User: How can a small protein grip a surface that mixes charged side chains, which are costly to pull out of water, with aromatic and aliphatic ones? My target is D,D-heptose 1,7-bisphosphate phosphatase.

Target sequence: MLTPCRDDVKLSAPLHLPDLPGDAPWDGRIAYLDRDGVIIEGSENYVNSVDEVVLLHDSAKCVGDLRRAGYRICIVTNQSPINRGIWTSSNLSMIHDRMRQLLLQEDSDAHLDLVLHSPYAPWEGAWARKPFPGMLEAGRQLLDAASSDPSMDGQTIQFGDEWTSRPDESASVMVGDRGVDMSAAVRFGVRGVLCDSDRGISEVMGEILGDSD

Starting 67-residue minibinder: MITLEEVLKKYGKDDVKLDGDFKLSKIDKKGDEISYYFENKDYVVEIDAYKREGKDEAIVYITIKLR

Here is the predicted structure of the unmutated complex.
Amino acid sequence: MLTPCRDDVKLSAPLHLPDLPGDAPWDGRIAYLDRDGVIIEGSENYVNSVDEVVLLHDSAKCVGDLRRAGYRICIVTNQSPINRGIWTSSNLSMIHDRMRQLLLQEDSDAHLDLVLHSPYAPWEGAWARKPFPGMLEAGRQLLDAASSDPSMDGQTIQFGDEWTSRPDESASVMVGDRGVDMSAAVRFGVRGVLCDSDRGISEVMGEILGDSD
Amino acid sequence: MITLEEVLKKYGKDDVKLDGDFKLSKIDKKGDEISYYFENKDYVVEIDAYKREGKDEAIVYITIKLR
């Protein structure tokens, strides 16, 4: 099985979630966010190193605002340079550490509860690669499981037709900048919100959270 | 002057018929992925193409969104 990946750990490794702002219990809502063109600037030639990580306008505030509104954050990013042999998963882990650092420097509530990637090239046919919903399926199950038991003891992550006890995703959201993100959202059964890759998530926060005036 | 019909034909999708006066609004590249955006007053059409190295084929996703 070509599963989604976490940075430098097995998919079912222990997962310790930061407290949500305001210490309210989590109500199960997830914001599934693409990385490139949503949170950080994308690149024609990939984001290849920590020095290339640049936050889009107000990304940290937006991530913080989602968490203050009660969402947990799940990054879902296609990262085929790994299986194309361009760089290693260790390099991606360093990139994501830099992204976390930049977010928290600007907004202390802007934690990324879970970061998932797909290392697969498009022709590998991986369920974990958007437009297929495998990363969203893993994100839901991992966050639910970790909320109950951070050790993840005995947790098995299920995909596709094998996963039959699906929670309602009507209060959750997927944000992306590409058609494959919206297709993954439709296949998964979550509301998709499309942003401009040059402006990122900040332009669509009203659509995500609704008019609060 | 890249047209929606030309891109569809390039990727073997010339059996897809989309009536309307579509204009190219954006081309994005990311590695060996190329994305074309066409729009008219009613629709946005995104074509995402992935060319396999050394193969005479591509993987193509077409997304049509109401404006």

Model: It has to repay the lost hydration with complementary chemistry and shape. Every structure and outcome here comes from computed models of the complex, not from measurement. Each variant is built on the best design so far and compared with it.

User: Does Glu33Tyr in the binder improve recognition of the target?

Model: No, predicted recognition worsens. A neutral ring replaces an acid on strand 2, but neither design docks reliably, so contacts cannot explain the loss.

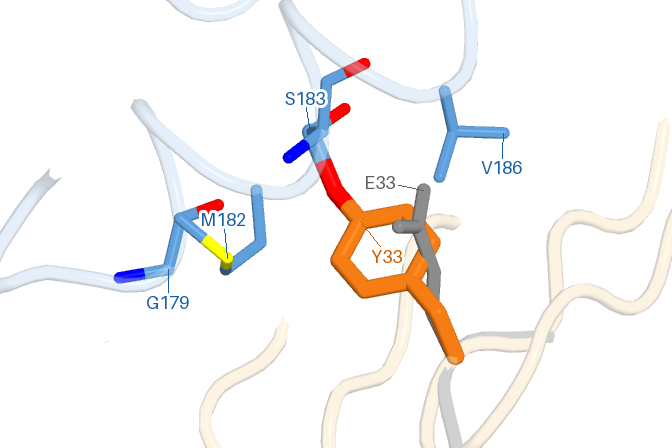
Glu33Tyr, with the old binder overlaid on the new pose, shows the old side chain in gray, the new in orange and target Gly179, Met182, Ser183 and Val186 in blue. Dashes in these pictures mark polar contacts in a single prediction; a bond that most other predictions lack is treated as absent in the text.

User: Suppose Glu33His is introduced instead. What happens to binding?

Model: It is predicted to weaken. The smaller ring also leaves the binder's placement uncertain, and Glu33 stays.

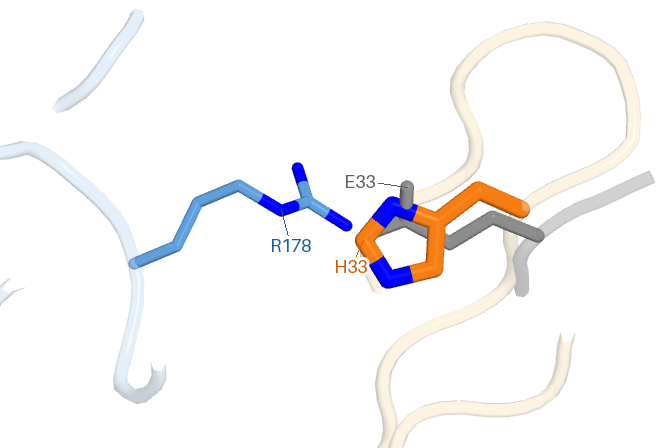
Glu33His is shown with target Arg178.

User: If we make Ser35Trp, do we lose affinity?

Model: No, predicted affinity is about the same. Neither a small hydroxyl nor a bulky indole at this strand 2 position gives a trustworthy pose, and the starting design stands.

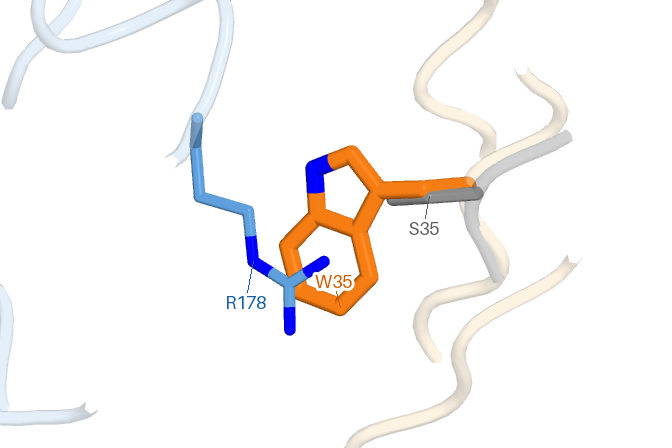
Ser35Trp is shown with target Arg178.

User: In short, what is the expected effect of Lys65Arg?

Model: It is expected to enhance binding. The binder now adopts a credible pose, with Arg65, in a loop, resting against target Leu194. Arginine's broad, flat end may offer more packing surface than lysine's amine. This becomes the best design so far.

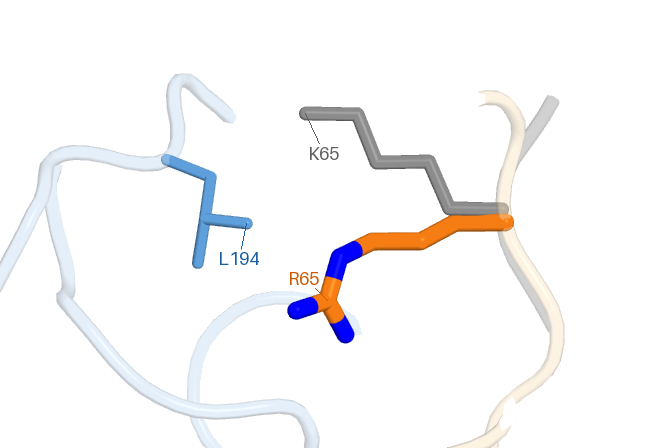
Lys65Arg is shown with target Leu194.

User: Does Ile2Pro improve recognition?

Model: No, modelled recognition is essentially unaffected. Neither residue at this loop position consistently reaches the target, which may be why rigid proline is tolerated. Ile2 stays.

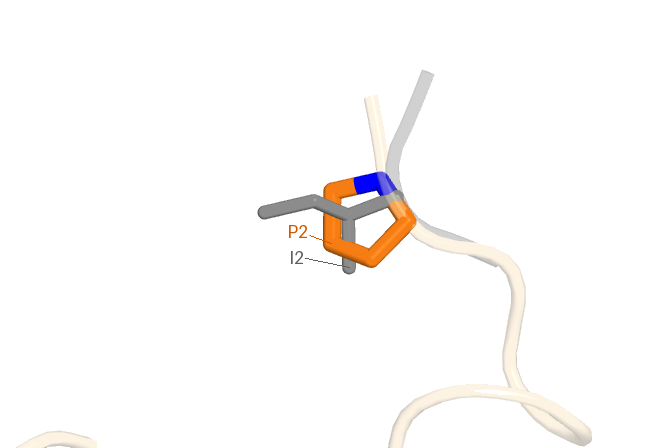
Ile2Pro is shown with no target residue close enough to draw.

User: Suppose we introduce Asp32Lys. How does binding respond?

Model: It is expected to weaken. Asp32, in a binder loop, forms a salt bridge with target Arg84, whereas the lysine variant has no dependable pose. Replacing an attractive charge with a repulsive one is a plausible cause.

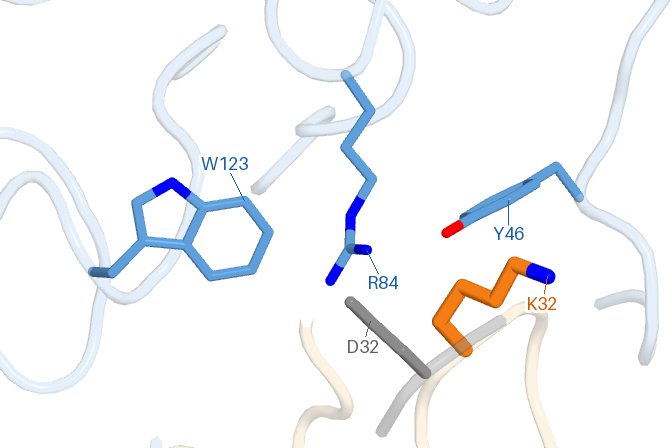
Asp32Lys is shown with target Tyr46, Arg84 and Trp123.

User: If we make Glu33Arg, do we lose affinity?

Model: Yes, predicted affinity falls sharply. Binder Glu33 pairs with target Arg178 at this stage, and reversing its charge leaves the docking uncertain. Since tyrosine and histidine also fare worse, losing the acid probably matters in addition to any repulsion.

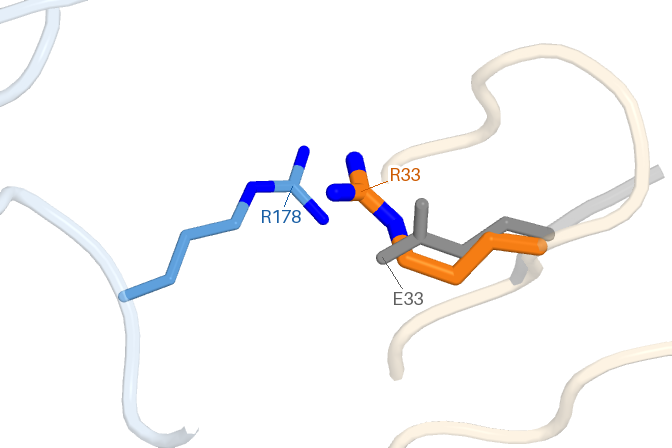
Glu33Arg, overlaid on the earlier design's pose, is shown with target Arg178.

User: Briefly, what should I expect from Asp32Glu?

Model: It is expected to have little effect. The longer acid keeps the salt bridge to target Arg84 and also lies against that residue. The added packing brings no evident benefit, so Asp32 stays.

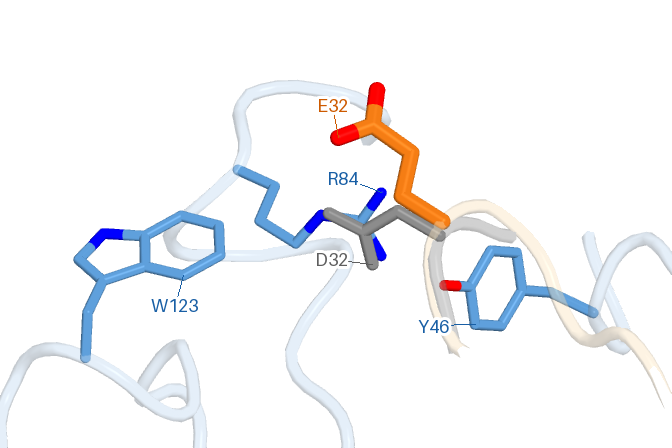
Asp32Glu is shown with target Tyr46, Arg84 and Trp123.

User: Does Asp28Tyr improve recognition?

Model: Yes, predicted recognition improves greatly. On binder strand 1, aspartate only grazes target Arg178, while tyrosine packs against it. An aromatic ring can complement both arginine's hydrocarbon stem and its flat cationic tip, which may explain the gain. Tyr28 joins Arg65 in the best design so far.

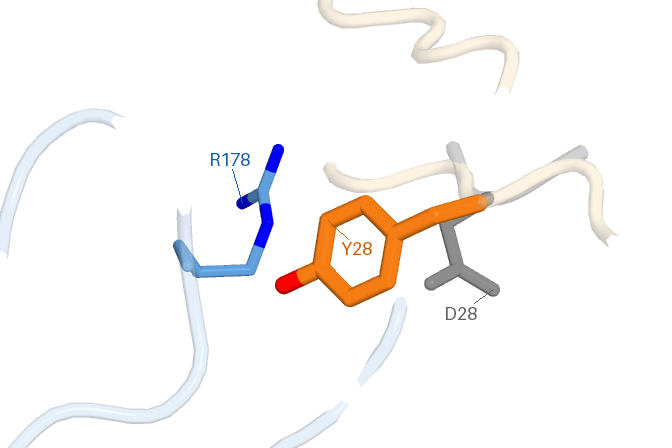
Asp28Tyr is shown with target Arg178.

User: Suppose Lys29Arg is introduced next door. What happens?

Model: The models suggest hardly any change. Both positive side chains merely brush target Glu44, with no salt bridge, and Lys29 stays.

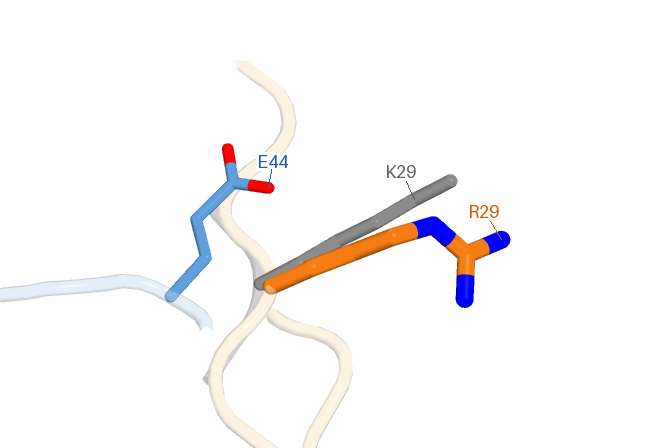
Lys29Arg is shown with target Glu44.

User: If we make Lys29Phe, do we lose affinity?

Model: Yes, predicted affinity falls. Contact with target Glu44 remains marginal, so it does not explain the drop. Since lysine and arginine fare alike, this position may prefer a positive or water-friendly side chain.

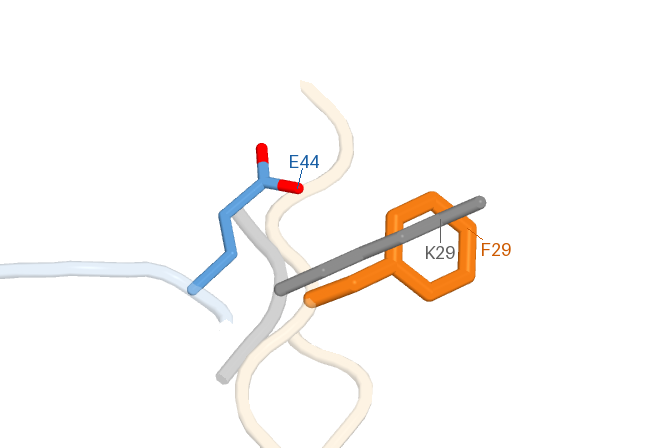
Lys29Phe is shown with target Glu44.

User: What is the expected effect of Arg52Glu?

Model: Binding is expected to stay about level. Arg52, on binder strand 3, leans against target Trp123. Glutamate keeps that packing and adds a hydrogen bond to it, perhaps only repaying the cost of shedding water. The mutation is not carried forward.

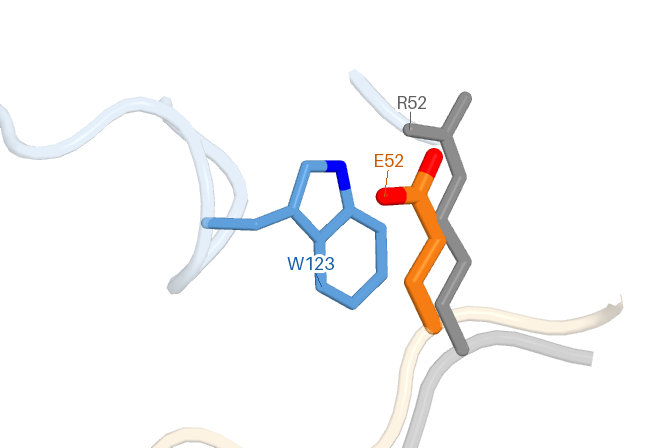
Arg52Glu is shown with target Trp123.

User: Does Ile64Glu improve recognition?

Model: Yes, modelled recognition improves. Ile64, on binder strand 4, has no consistent target contact, and glutamate only skims target Val186, but the pose shifts. Binder Tyr28 now packs against target Gly179 and hydrogen-bonds to its backbone, while the backbone of binder Lys29 bonds to target Arg178. In exchange, Arg178 loses its salt bridge with binder Glu33 and its hydrogen bonds with binder Ser35 and Tyr37.

The gain probably comes from this rearrangement more than from glutamate's own contact. Glu64 enters the best design so far.

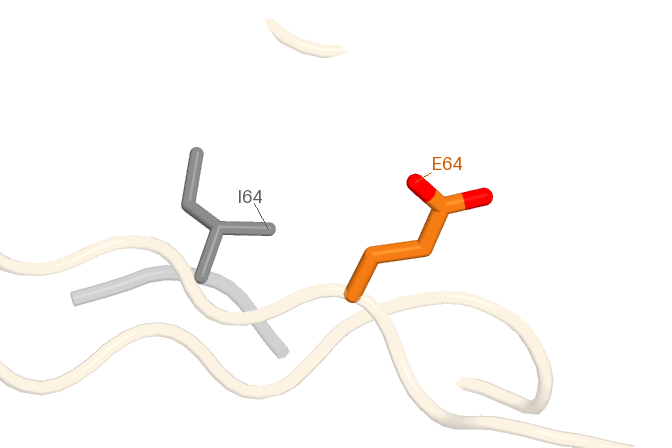
Ile64Glu is shown with the old binder overlaid on the new pose and no target residue close enough to draw.

User: Suppose we introduce Tyr37Val. What happens to binding?

Model: It is predicted to weaken greatly. Tyr37, on binder strand 2, packs against target Gly179 and hydrogen-bonds to the backbone of target Val180. Valine, short and without a hydroxyl, holds no lasting contact.

The pose also moves: binder Tyr28 leaves Gly179, and binder Lys29 loses its backbone bond to target Arg178. Tyr28 now bonds to target Ser197, while binder Ser35 bonds to Arg178 and binder Glu46 packs against it, but these apparently cannot compensate.

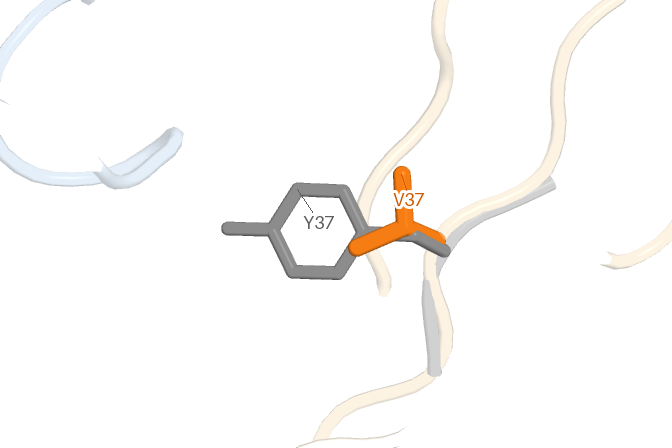
Tyr37Val is shown with the old binder overlaid on the new pose and no target residue close enough to draw.

User: If we make Asp32Gln, do we lose affinity?

Model: Yes, computed affinity falls. Neutral glutamine gives up the salt bridge to target Arg84 and finds no stable partner. Similarly sized glutamate is tolerated and lysine is not, which points to negative charge as the useful feature.

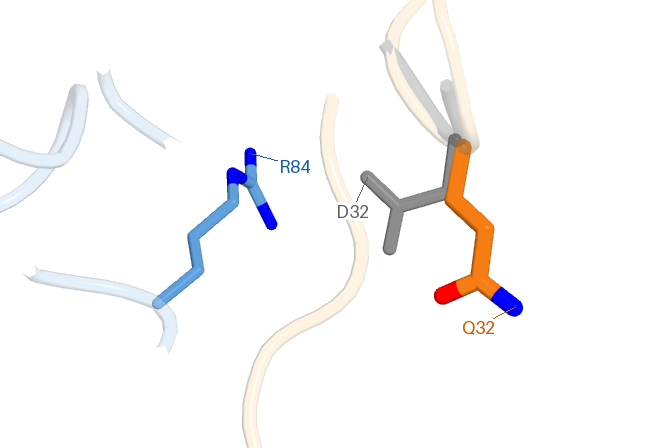
Asp32Gln is shown with target Arg84.

User: In brief, what is the expected effect of Tyr61Ile?

Model: It is expected to diminish binding. Tyr61, on binder strand 4, lies against target Pro131 and Phe132. Isoleucine keeps Pro131 but trades Phe132 for target Val180.

The pose shifts, again separating binder Tyr28 from target Gly179 and breaking binder Lys29's backbone bond to target Arg178. Binder Glu33 and Ser35 regain their links to Arg178, and binder Lys30 packs against target Glu44. The ring may therefore help hold the more favorable pose, and Tyr61 stays.

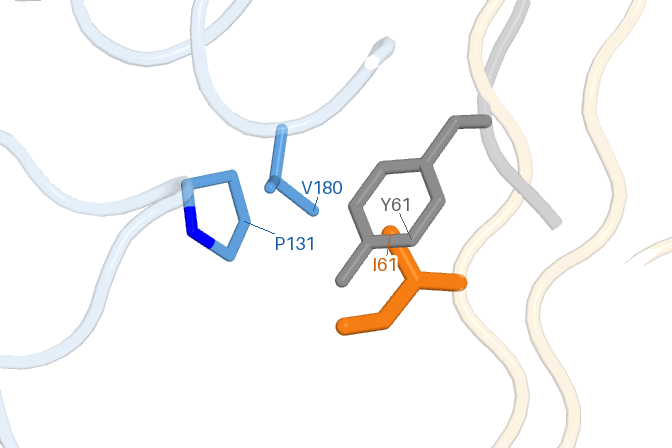
Tyr61Ile, with the old binder overlaid on the new pose, is shown with target Pro131 and Val180.

User: Which design is best overall?

Model: The one carrying Asp28Tyr, Ile64Glu and Lys65Arg. It is predicted to bind far better than the start, with a confidently modelled interface.

Final sequence: MITLEEVLKKYGKDDVKLDGDFKLSKIYKKGDEISYYFENKDYVVEIDAYKREGKDEAIVYITERLR

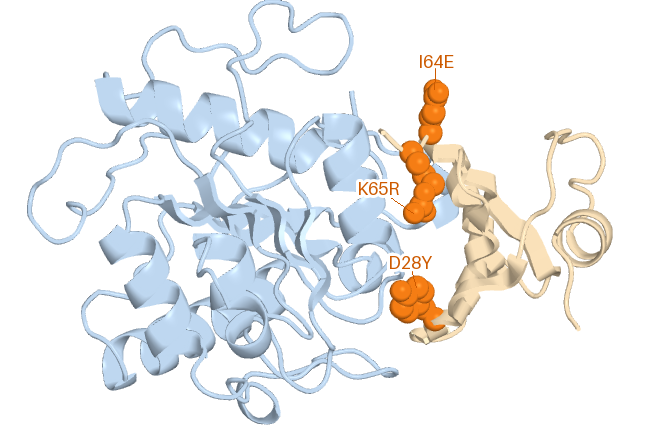
The final complex shows the target in pale blue, the binder in pale orange and the side chains that differ from the start as orange spheres.

User: What does this target want from a binder?

Model: The predictions favor acids facing its arginines. Binder position 32 takes aspartate or glutamate for target Arg84, and binder Glu33 ends up pairing with target Arg84 and Arg129. They also favor binder tyrosines: Tyr28 against target Arg178 and Gly179, Tyr37 at Gly179 and Val180, and Tyr61 against Pro131 and Phe132. Binder Glu64 and Arg65 are favored too, though neither is a main contact in the final pose.

Other modelled contacts are untested by mutation. Binder Lys30 and Asp48 form salt bridges with target Asp36 and Arg129, respectively. Binder Tyr50 and Ile59 cover target Pro122, while binder Thr63 and Leu66 meet target Val186. The backbones of binder Gly31 and Ile62 bond to target Glu44 and Arg187, respectively.

The predictions tolerate proline at binder position 2, arginine at 29 and glutamate at 52. They argue against neutralizing or reversing the acids at 32 and 33, placing phenylalanine at 29, or trading the rings at 37 and 61 for smaller branched side chains.